Scientist: A helical phenylalanine, with acidic residues nearby and a strand alongside, marks this site on a PqqD family protein from Actinomycetes.

The target is: MTDNPELSGDQVPSCRPDVRVRNVRGTFLVAVANNAFELSESAGFIWKHIDGRRSIADIARLLAGEYGIDEEAALLDTKEMFEFLAANGSVRF

The starting nanobody is: EVQLVESGGGLVQPGGSLRLSCAASGFTISYNITIGWVRRAPGKGEELVARIYPKFGFTYYADSVKGRFTISADISKNTAYLQMNSLRVEDTAVYYCARSEDLYFFGDDFDIWGQGTLVTVSS

Here is the predicted structure of the unmutated complex.
């Protein structure tokens, strides 16, 4: 498959129930099945705000405020982050 | 024209350290790609030792190297690195860096490979 639909800012992410997450001194370790990966600090911020109610755009606005970045840039970054998280089985929409 | 070039390999004693570099050209490591380090020892298959999504700094490590190896990327230099500490004889291998445009971290879908750099750990 060469095409994946681009995520919309209106989509509402939630954590998949089979994901385990540990926060060790500000580093989030995300485990899915037998695999695990580590999140950066800014990704940890995004992760903390996944609640099944906030849209991608809502989370991006929080990211922009926290890190003092442009809202449009924050939206693009947040979408790209959720593409990664979805591709690795950690979130759903 | 799209290339990855590894450097930094060599001969080191057990317990020593090396830093491998992977310089990318013809594409940027900052956009929708991951970089992995894969090693191949004589008589053994390939092992993905580490992988990074440079834009966000997400990382993966094989159990065999956790706590000893650190993958990183410097987007401004378009280069990924593998810091290898506490080296053991069993780390002896040709180390390849490789690129994937698939964000799934645990697959083997690399499409661009470097030529490899030899790391020999010997007392």
């Amino acid at each position: 498959m060469t095409d994946n639909p681009e995520l919309s800012g209106d989509q509402v992410p939630s954590c998949r129930p089979d994901v385990r997450v540990r926060n060790v001194r500000g580093t989030f370790l995300v485990a899915v099945a037998n695999n695990a990966f580590e999140l950066s600090e800014s990704a940890g911020f995004i992760w903390k705000h996944i609640d099944g109610r906030r849209s991608i755009a809502d989370i991006a606005r929080l990211l922009a405020g926290e890190y003092g970045i442009d809202e449009e840039a924050a939206l693009l970054d947040t979408k790209e982050m959720f593409e990664f998280l979805a591709a690795n089985g950690s979130v759903r929409f | 024209e799209v290339q990855l070039v590894e450097s930094g390999g060599g001969l080191v004693q057990p317990g020593g350290s090396l830093r491998l570099s992977c310089a990318a050209s013809g594409f940027t490591i900052s956009y929708n790609i991951t970089i992995g380090w894969v090693r191949r020892a004589p008589g053994k298959g390939e092992e993905l030792v580490a992988r990074i999504y440079p834009k966000f700094g997400f990382t993966y490590y094989a159990d065999s190297v956790k706590g000893r190896f650190t993958i990183s990327a410097d987007i401004s230099k378009n280069t990924a690195y593998l810091q290898m500490n506490s080296l053991r004889v069993e780390d002896t291998a040709v180390y390849y860096c490789a690129r994937s445009e698939d964000l799934y971290f645990f697959g083997d879908d690399f499409d661009i490979w470097g030529q490899g750099t030899l790391v020999t750990v010997s007392s």

Numbering runs sequentially along each chain. How do the two meet?

Colleague: Every structure and change in binding here comes from computation, not measurement. The binder's CDR2 and CDR3 loops both touch that phenylalanine, target Phe84, and span its helix and the strand. Each trial makes replacements in the parent sequence, the best design so far.

Scientist: What does K55F+F105Y do?

Colleague: It is predicted to diminish binding sharply, leaving no reliable pose. Binder Lys55 in CDR2 forms salt bridges with target Asp77 and Glu80, which phenylalanine cannot do. In CDR3, Phe105 lies against target Phe37 and Phe84, where a hydroxyl may be unwelcome.

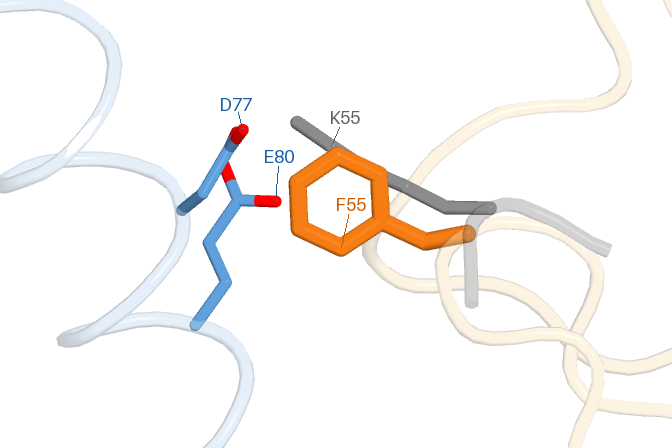
K55F is overlaid on the parent pose near target Asp77 and Glu80, with the old side chain gray, the new orange and target residues blue. Each close-up shows one of several predicted models, with close polar atoms joined by dashes; the discussion ignores those that don't recur across predictions.

Scientist: And K55R+Y104V?

Colleague: Predicted binding diminishes greatly, and the binder's placement is uncertain. Arginine keeps the charge, so the cause may be its bulkier tip, or valine failing to reach target Asn88 as binder Tyr104 does.

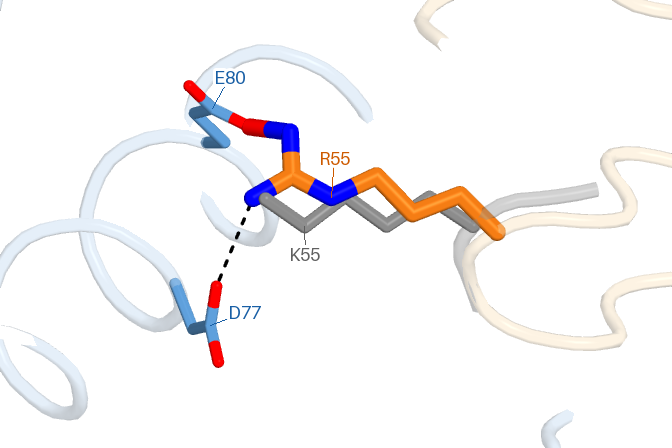
K55R is shown with target Asp77 and Glu80.

Scientist: How about T59R+F106Y?

Colleague: Binding is predicted to stay about level, so the parent sequence stands. Binder position 59 bonds to target Glu38 backbone to backbone, which arginine preserves. Tyr106 keeps only target Asn35 from Phe106's contacts with Asn35, Ala36 and Phe37, while binder Phe58 picks up Phe37, perhaps compensating.

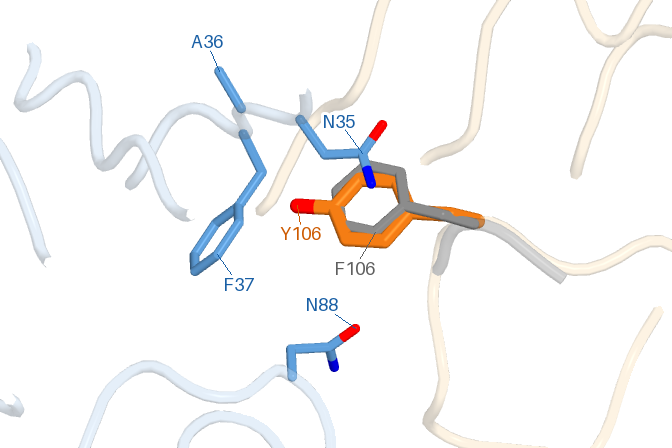
F106Y is shown with target Asn35, Ala36, Phe37 and Asn88.

Scientist: What follows from F56L+F106M?

Colleague: Expected binding is much diminished, with no dependable pose. Binder Phe56 rests on target Asp77, Glu80 and Met81, and Phe106 covers the strand. Both replacements remove a flat ring, possibly loosening the fit.

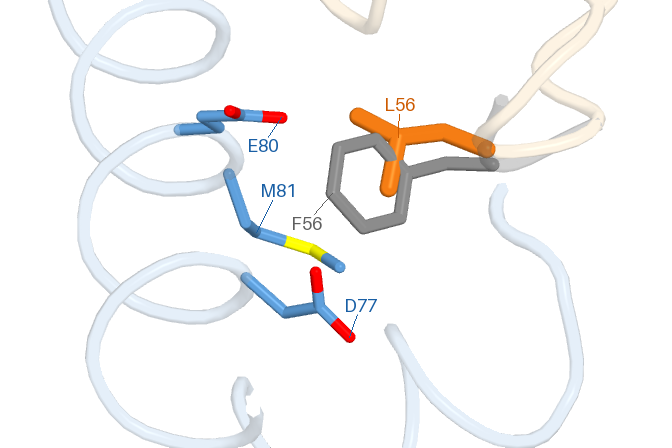
F56L is overlaid on the parent pose beside target Asp77, Glu80 and Met81.

Scientist: And L103P+F105L, both in CDR3?

Colleague: They are predicted to diminish binding severely, and no clear pose emerges. Binder Leu103 touches target Glu83 and Phe84, and the backbones at 103 and 105 hydrogen-bond to target Asn88. Proline may distort that arrangement.

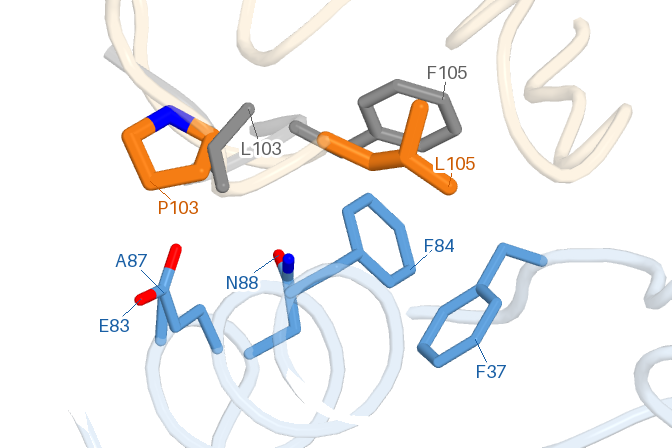
L103P+F105L is overlaid on the parent pose near target Phe37, Glu83, Phe84 and Asn88.

Scientist: What about F58M+F105Y?

Colleague: Modelled binding diminishes steeply, without a settled pose. Binder Phe58 fills a hydrophobic patch of target Leu39, Ala43, Met81 and Phe84. Flexible methionine might fill it less firmly, though Tyr105 could equally be responsible.

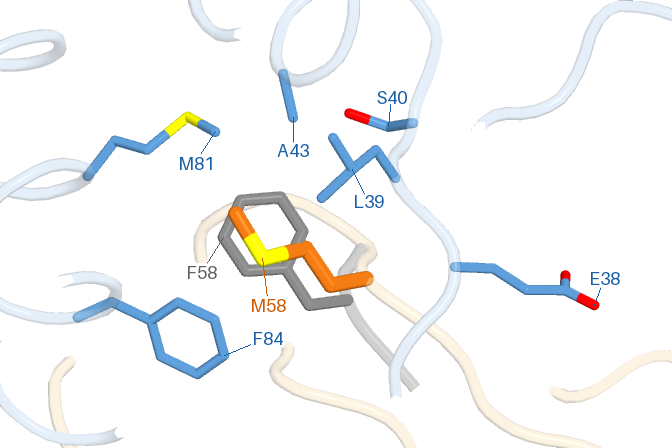
F58M is shown with target Leu39, Ala43, Met81 and Phe84.

Scientist: How does K55D+Y104W fare?

Colleague: It is predicted to diminish binding heavily, leaving the geometry unresolved. Aspartate would face target Asp77 and Glu80 with a like charge, and tryptophan might crowd target Asn88.

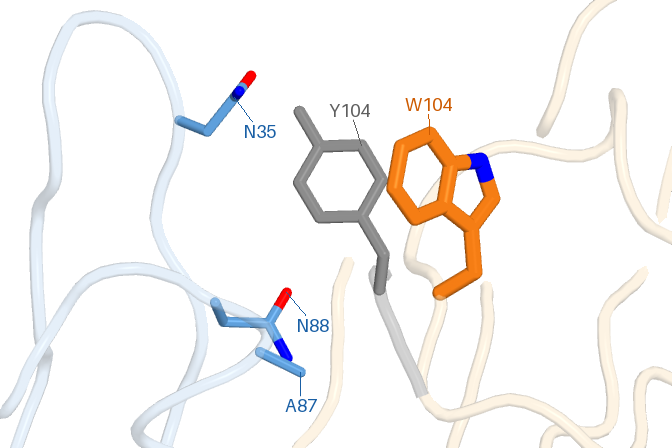
Y104W is overlaid on the parent pose near target Asn35, Ala87 and Asn88.

Scientist: And Y53F+F58I?

Colleague: This pair is predicted to boost binding greatly and enters the parent sequence. Binder Ile58 keeps the hydrophobic patch and adds target Phe37, suggesting that a branched side chain fits well. Phe53 still touches target Phe84, and binder Gly57 gains a backbone hydrogen bond with target Ser40. Neither replacement can be credited alone.

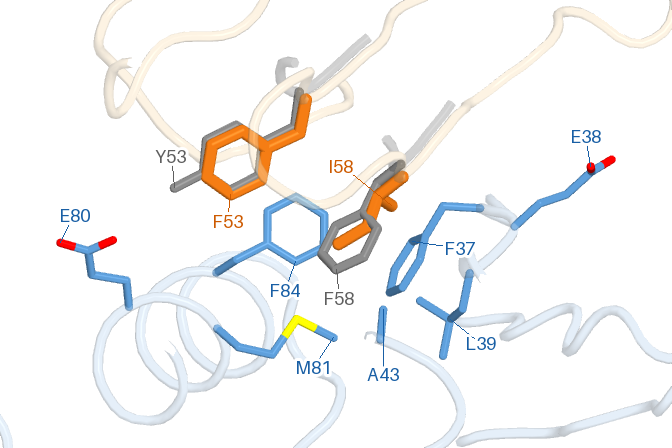
Y53F+F58I is shown with target Phe37, Leu39, Ala43, Met81 and Phe84.

Scientist: What does G57Y+Y104D do from there?

Colleague: Predicted binding diminishes. Binder Tyr57 and Phe56 both lack the earlier backbone bonds to target Ser40, perhaps because the loop needs glycine's flexibility. Asp104 only grazes target Asn88, but Tyr104's contact is also faint in this parent sequence.

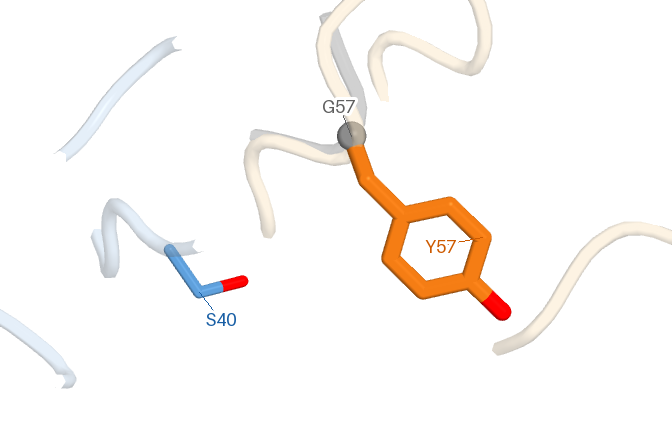
G57Y is shown with target Ser40.

Scientist: And F56Y+F106M?

Colleague: Computed binding is greatly diminished, with no trustworthy pose. The new hydroxyl may sit poorly by target Asp77 and Met81, or methionine may cover the target strand less well than a ring.

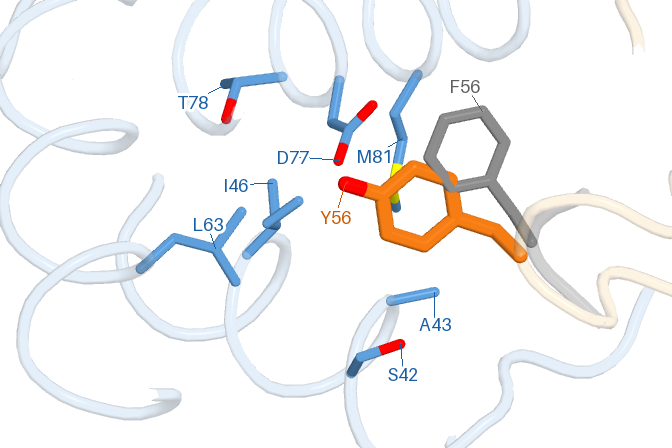
F56Y is shown with target Ala43, Ile46, Asp77 and Met81.

Scientist: What about F56M+F105L?

Colleague: It is predicted to diminish binding markedly. Binder Met56 touches target Ala43 and Met81 but loses Asp77 and Glu80, and Gly57's bond to target Ser40 disappears. Leu105 keeps Phe105's contacts, which points tentatively to position 56.

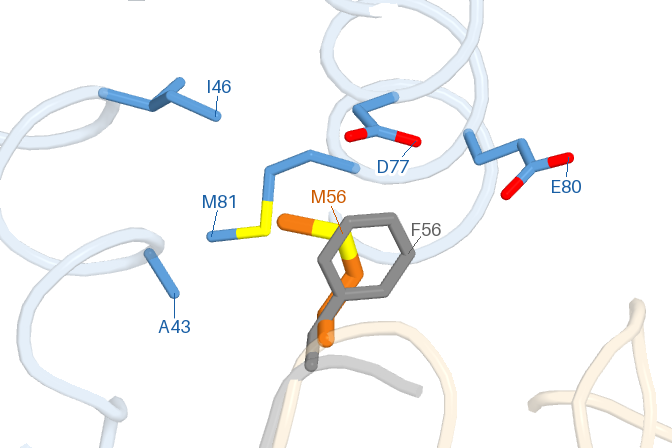
F56M is shown with target Ala43, Asp77, Glu80 and Met81.

Scientist: How does F53L+I58Y turn out?

Colleague: Expected binding diminishes drastically, and the pose is uncertain. Leucine removes a ring beside target Phe84, while tyrosine brings bulk and polarity to the hydrophobic patch. Either could disturb packing.

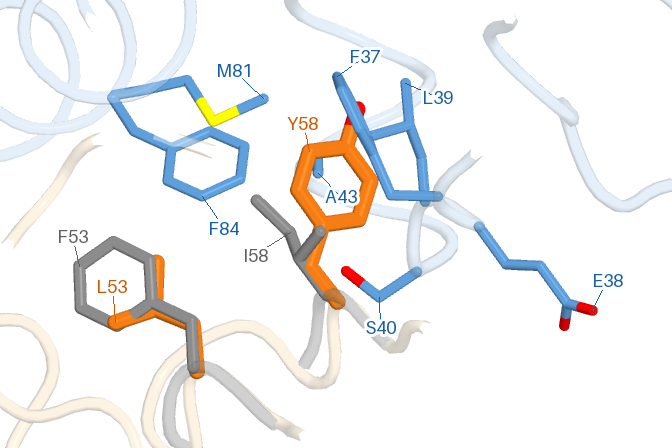
F53L+I58Y is overlaid on the parent pose near target Phe37, Leu39, Met81 and Phe84.

Scientist: And F56Q+F105H?

Colleague: These are predicted to diminish binding strongly, giving no reliable placement. Both make hydrophobic contacts more polar, probably a poor match for target Met81, Phe37 and Phe84.

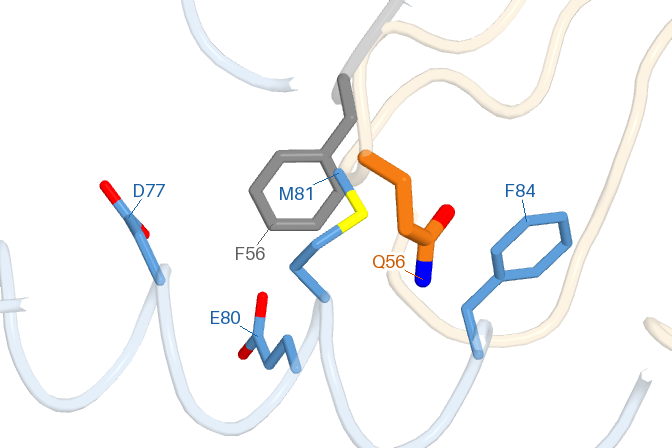
F56Q is shown with target Asp77, Glu80, Met81 and Phe84.

Scientist: What happens with K55R+F105L?

Colleague: Modelled binding diminishes sharply, without a clear pose. Binder Lys55 pairs with target Glu80 here. Charge and hydrophobicity are both conserved, so shape may matter at either position.

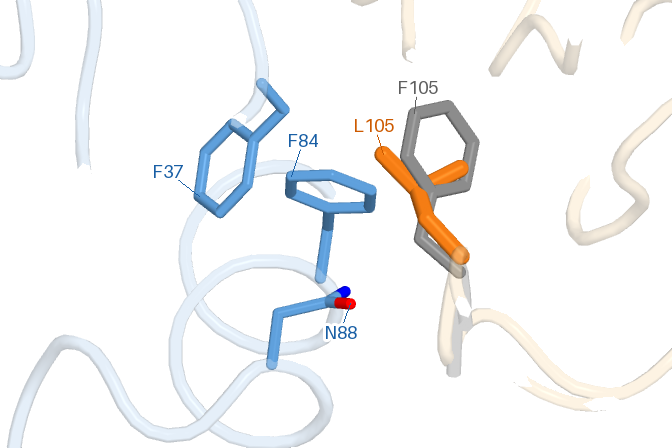
F105L is shown with target Phe37, Phe84 and Asn88.

Scientist: And K55Q+G57I?

Colleague: The pair is predicted to diminish binding severely, leaving placement in doubt. Glutamine cannot form the salt bridge with target Glu80, and isoleucine may strain the backbone that meets target Ser40.

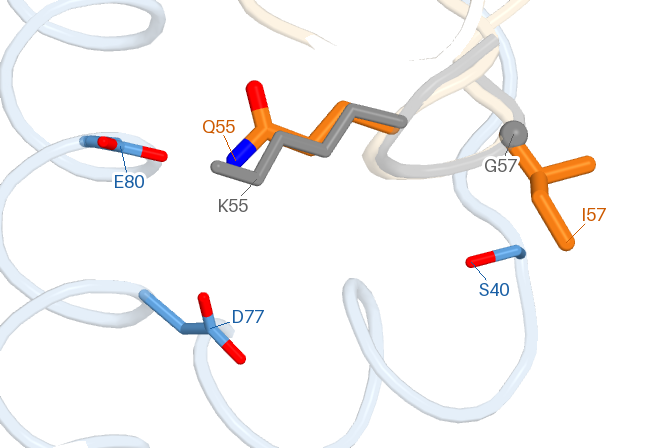
K55Q+G57I is overlaid on the parent pose near target Ser40, Asp77 and Glu80.

Scientist: What about N32R+F105I?

Colleague: Predicted binding gets a boost, and both are carried forward. In CDR1, Asn32 only brushes the target helix, whereas Arg32 forms a salt bridge with target Glu83 and a backbone hydrogen bond with Glu80. Ile105 keeps Phe105's contacts and adds packing against target Asn88. These gains apparently outweigh losses that include binder Lys55's salt bridge and Gly57's backbone bond. The contacts don't readily explain why the Leu105 variants fare so differently.

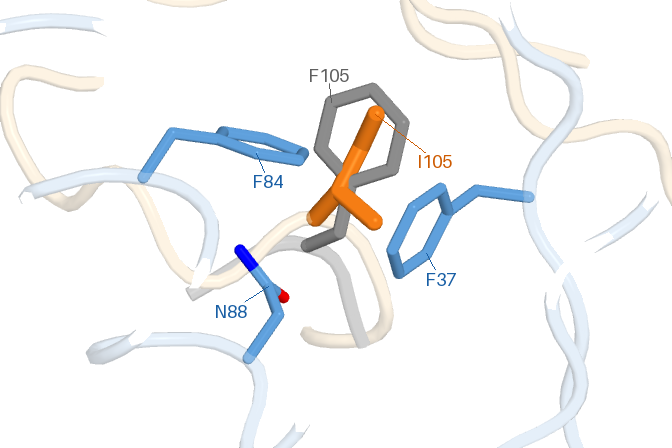
F105I is shown with target Phe37, Phe84 and Asn88.

Scientist: How does F56Y+F106N fare?

Colleague: Expected binding is greatly diminished, with no dependable pose. Binder Phe56 now sits among target Ala43, Ile46, Asp77 and Met81, a largely nonpolar setting that may disfavor a hydroxyl. Asparagine also offers target Phe37 little hydrophobic surface.

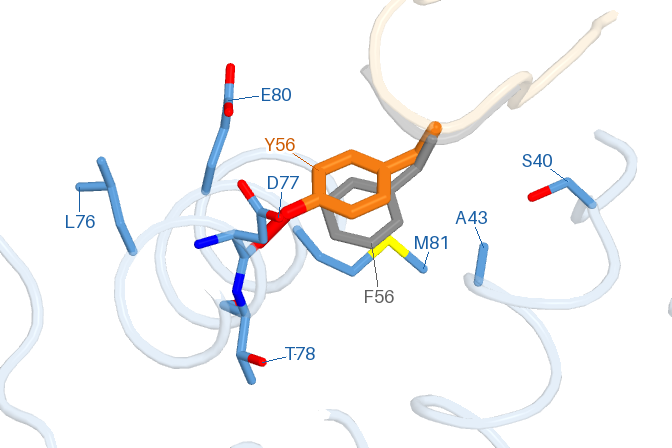
F56Y is shown with target Ala43, Asp77, Glu80 and Met81.

Scientist: And I29L+F53Y?

Colleague: It is predicted to boost binding, and both are kept. The restored binder Tyr53 retains packing against target Glu80 and Phe84 and adds a hydrogen bond to Glu80. Lys55's salt bridge and Gly57's backbone bond return, though Arg32 loses its hydrogen bond. Leu29 in CDR1 makes no lasting target contact, but could act indirectly.

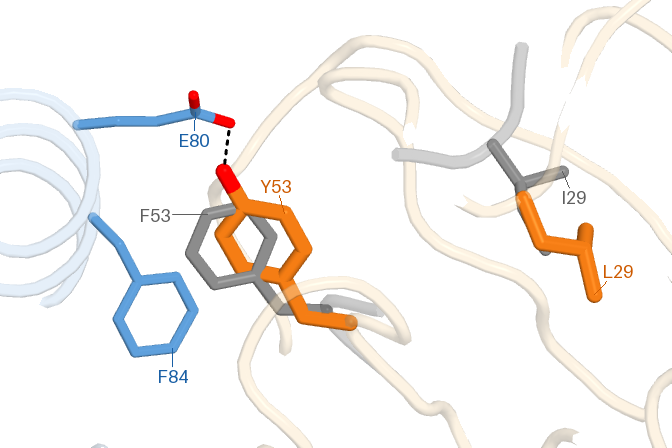
I29L+F53Y is shown with target Glu80 and Phe84.

Scientist: Which design ranks highest overall?

Colleague: That one, which differs from the start by I29L+N32R+F58I+F105I. It is predicted to bind far better, with a confidently modelled interface.

Its sequence is: EVQLVESGGGLVQPGGSLRLSCAASGFTLSYRITIGWVRRAPGKGEELVARIYPKFGITYYADSVKGRFTISADISKNTAYLQMNSLRVEDTAVYYCARSEDLYIFGDDFDIWGQGTLVTVSS

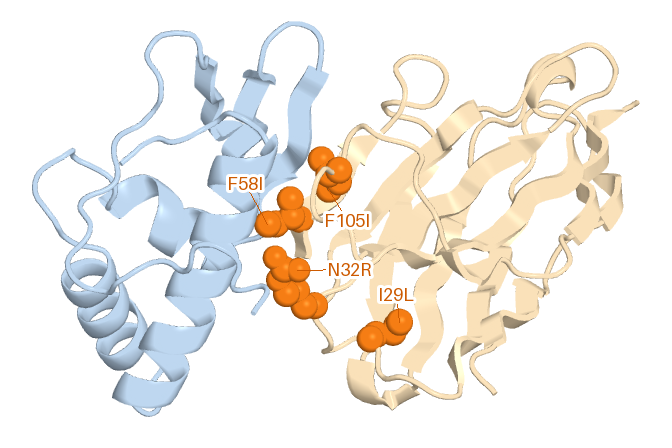
The final complex shows the target in pale blue, the binder in pale orange and side chains differing from the start as orange spheres.

Scientist: So what does this target want from a binder?

Colleague: The predictions favor hydrophobic side chains around target Phe37, Met81 and Phe84: binder Ile58, Ile105 and Leu103, flanked by the rings of Phe56 and Phe106. Target Asp77, Glu80 and Glu83 suit positive Arg32 and Lys55, with Tyr53 supplying both a ring and a hydrogen bond. Backbone bonds to target Glu38, Ser40 and Asn88 complete the interface.

They disfavor replacing binder Lys55, Phe56 or Gly57, and putting polar side chains at 58 or 105. Even conservative replacements, such as leucine at 105, deserve caution. Since every trial pairs two replacements, each single-position preference remains an inference.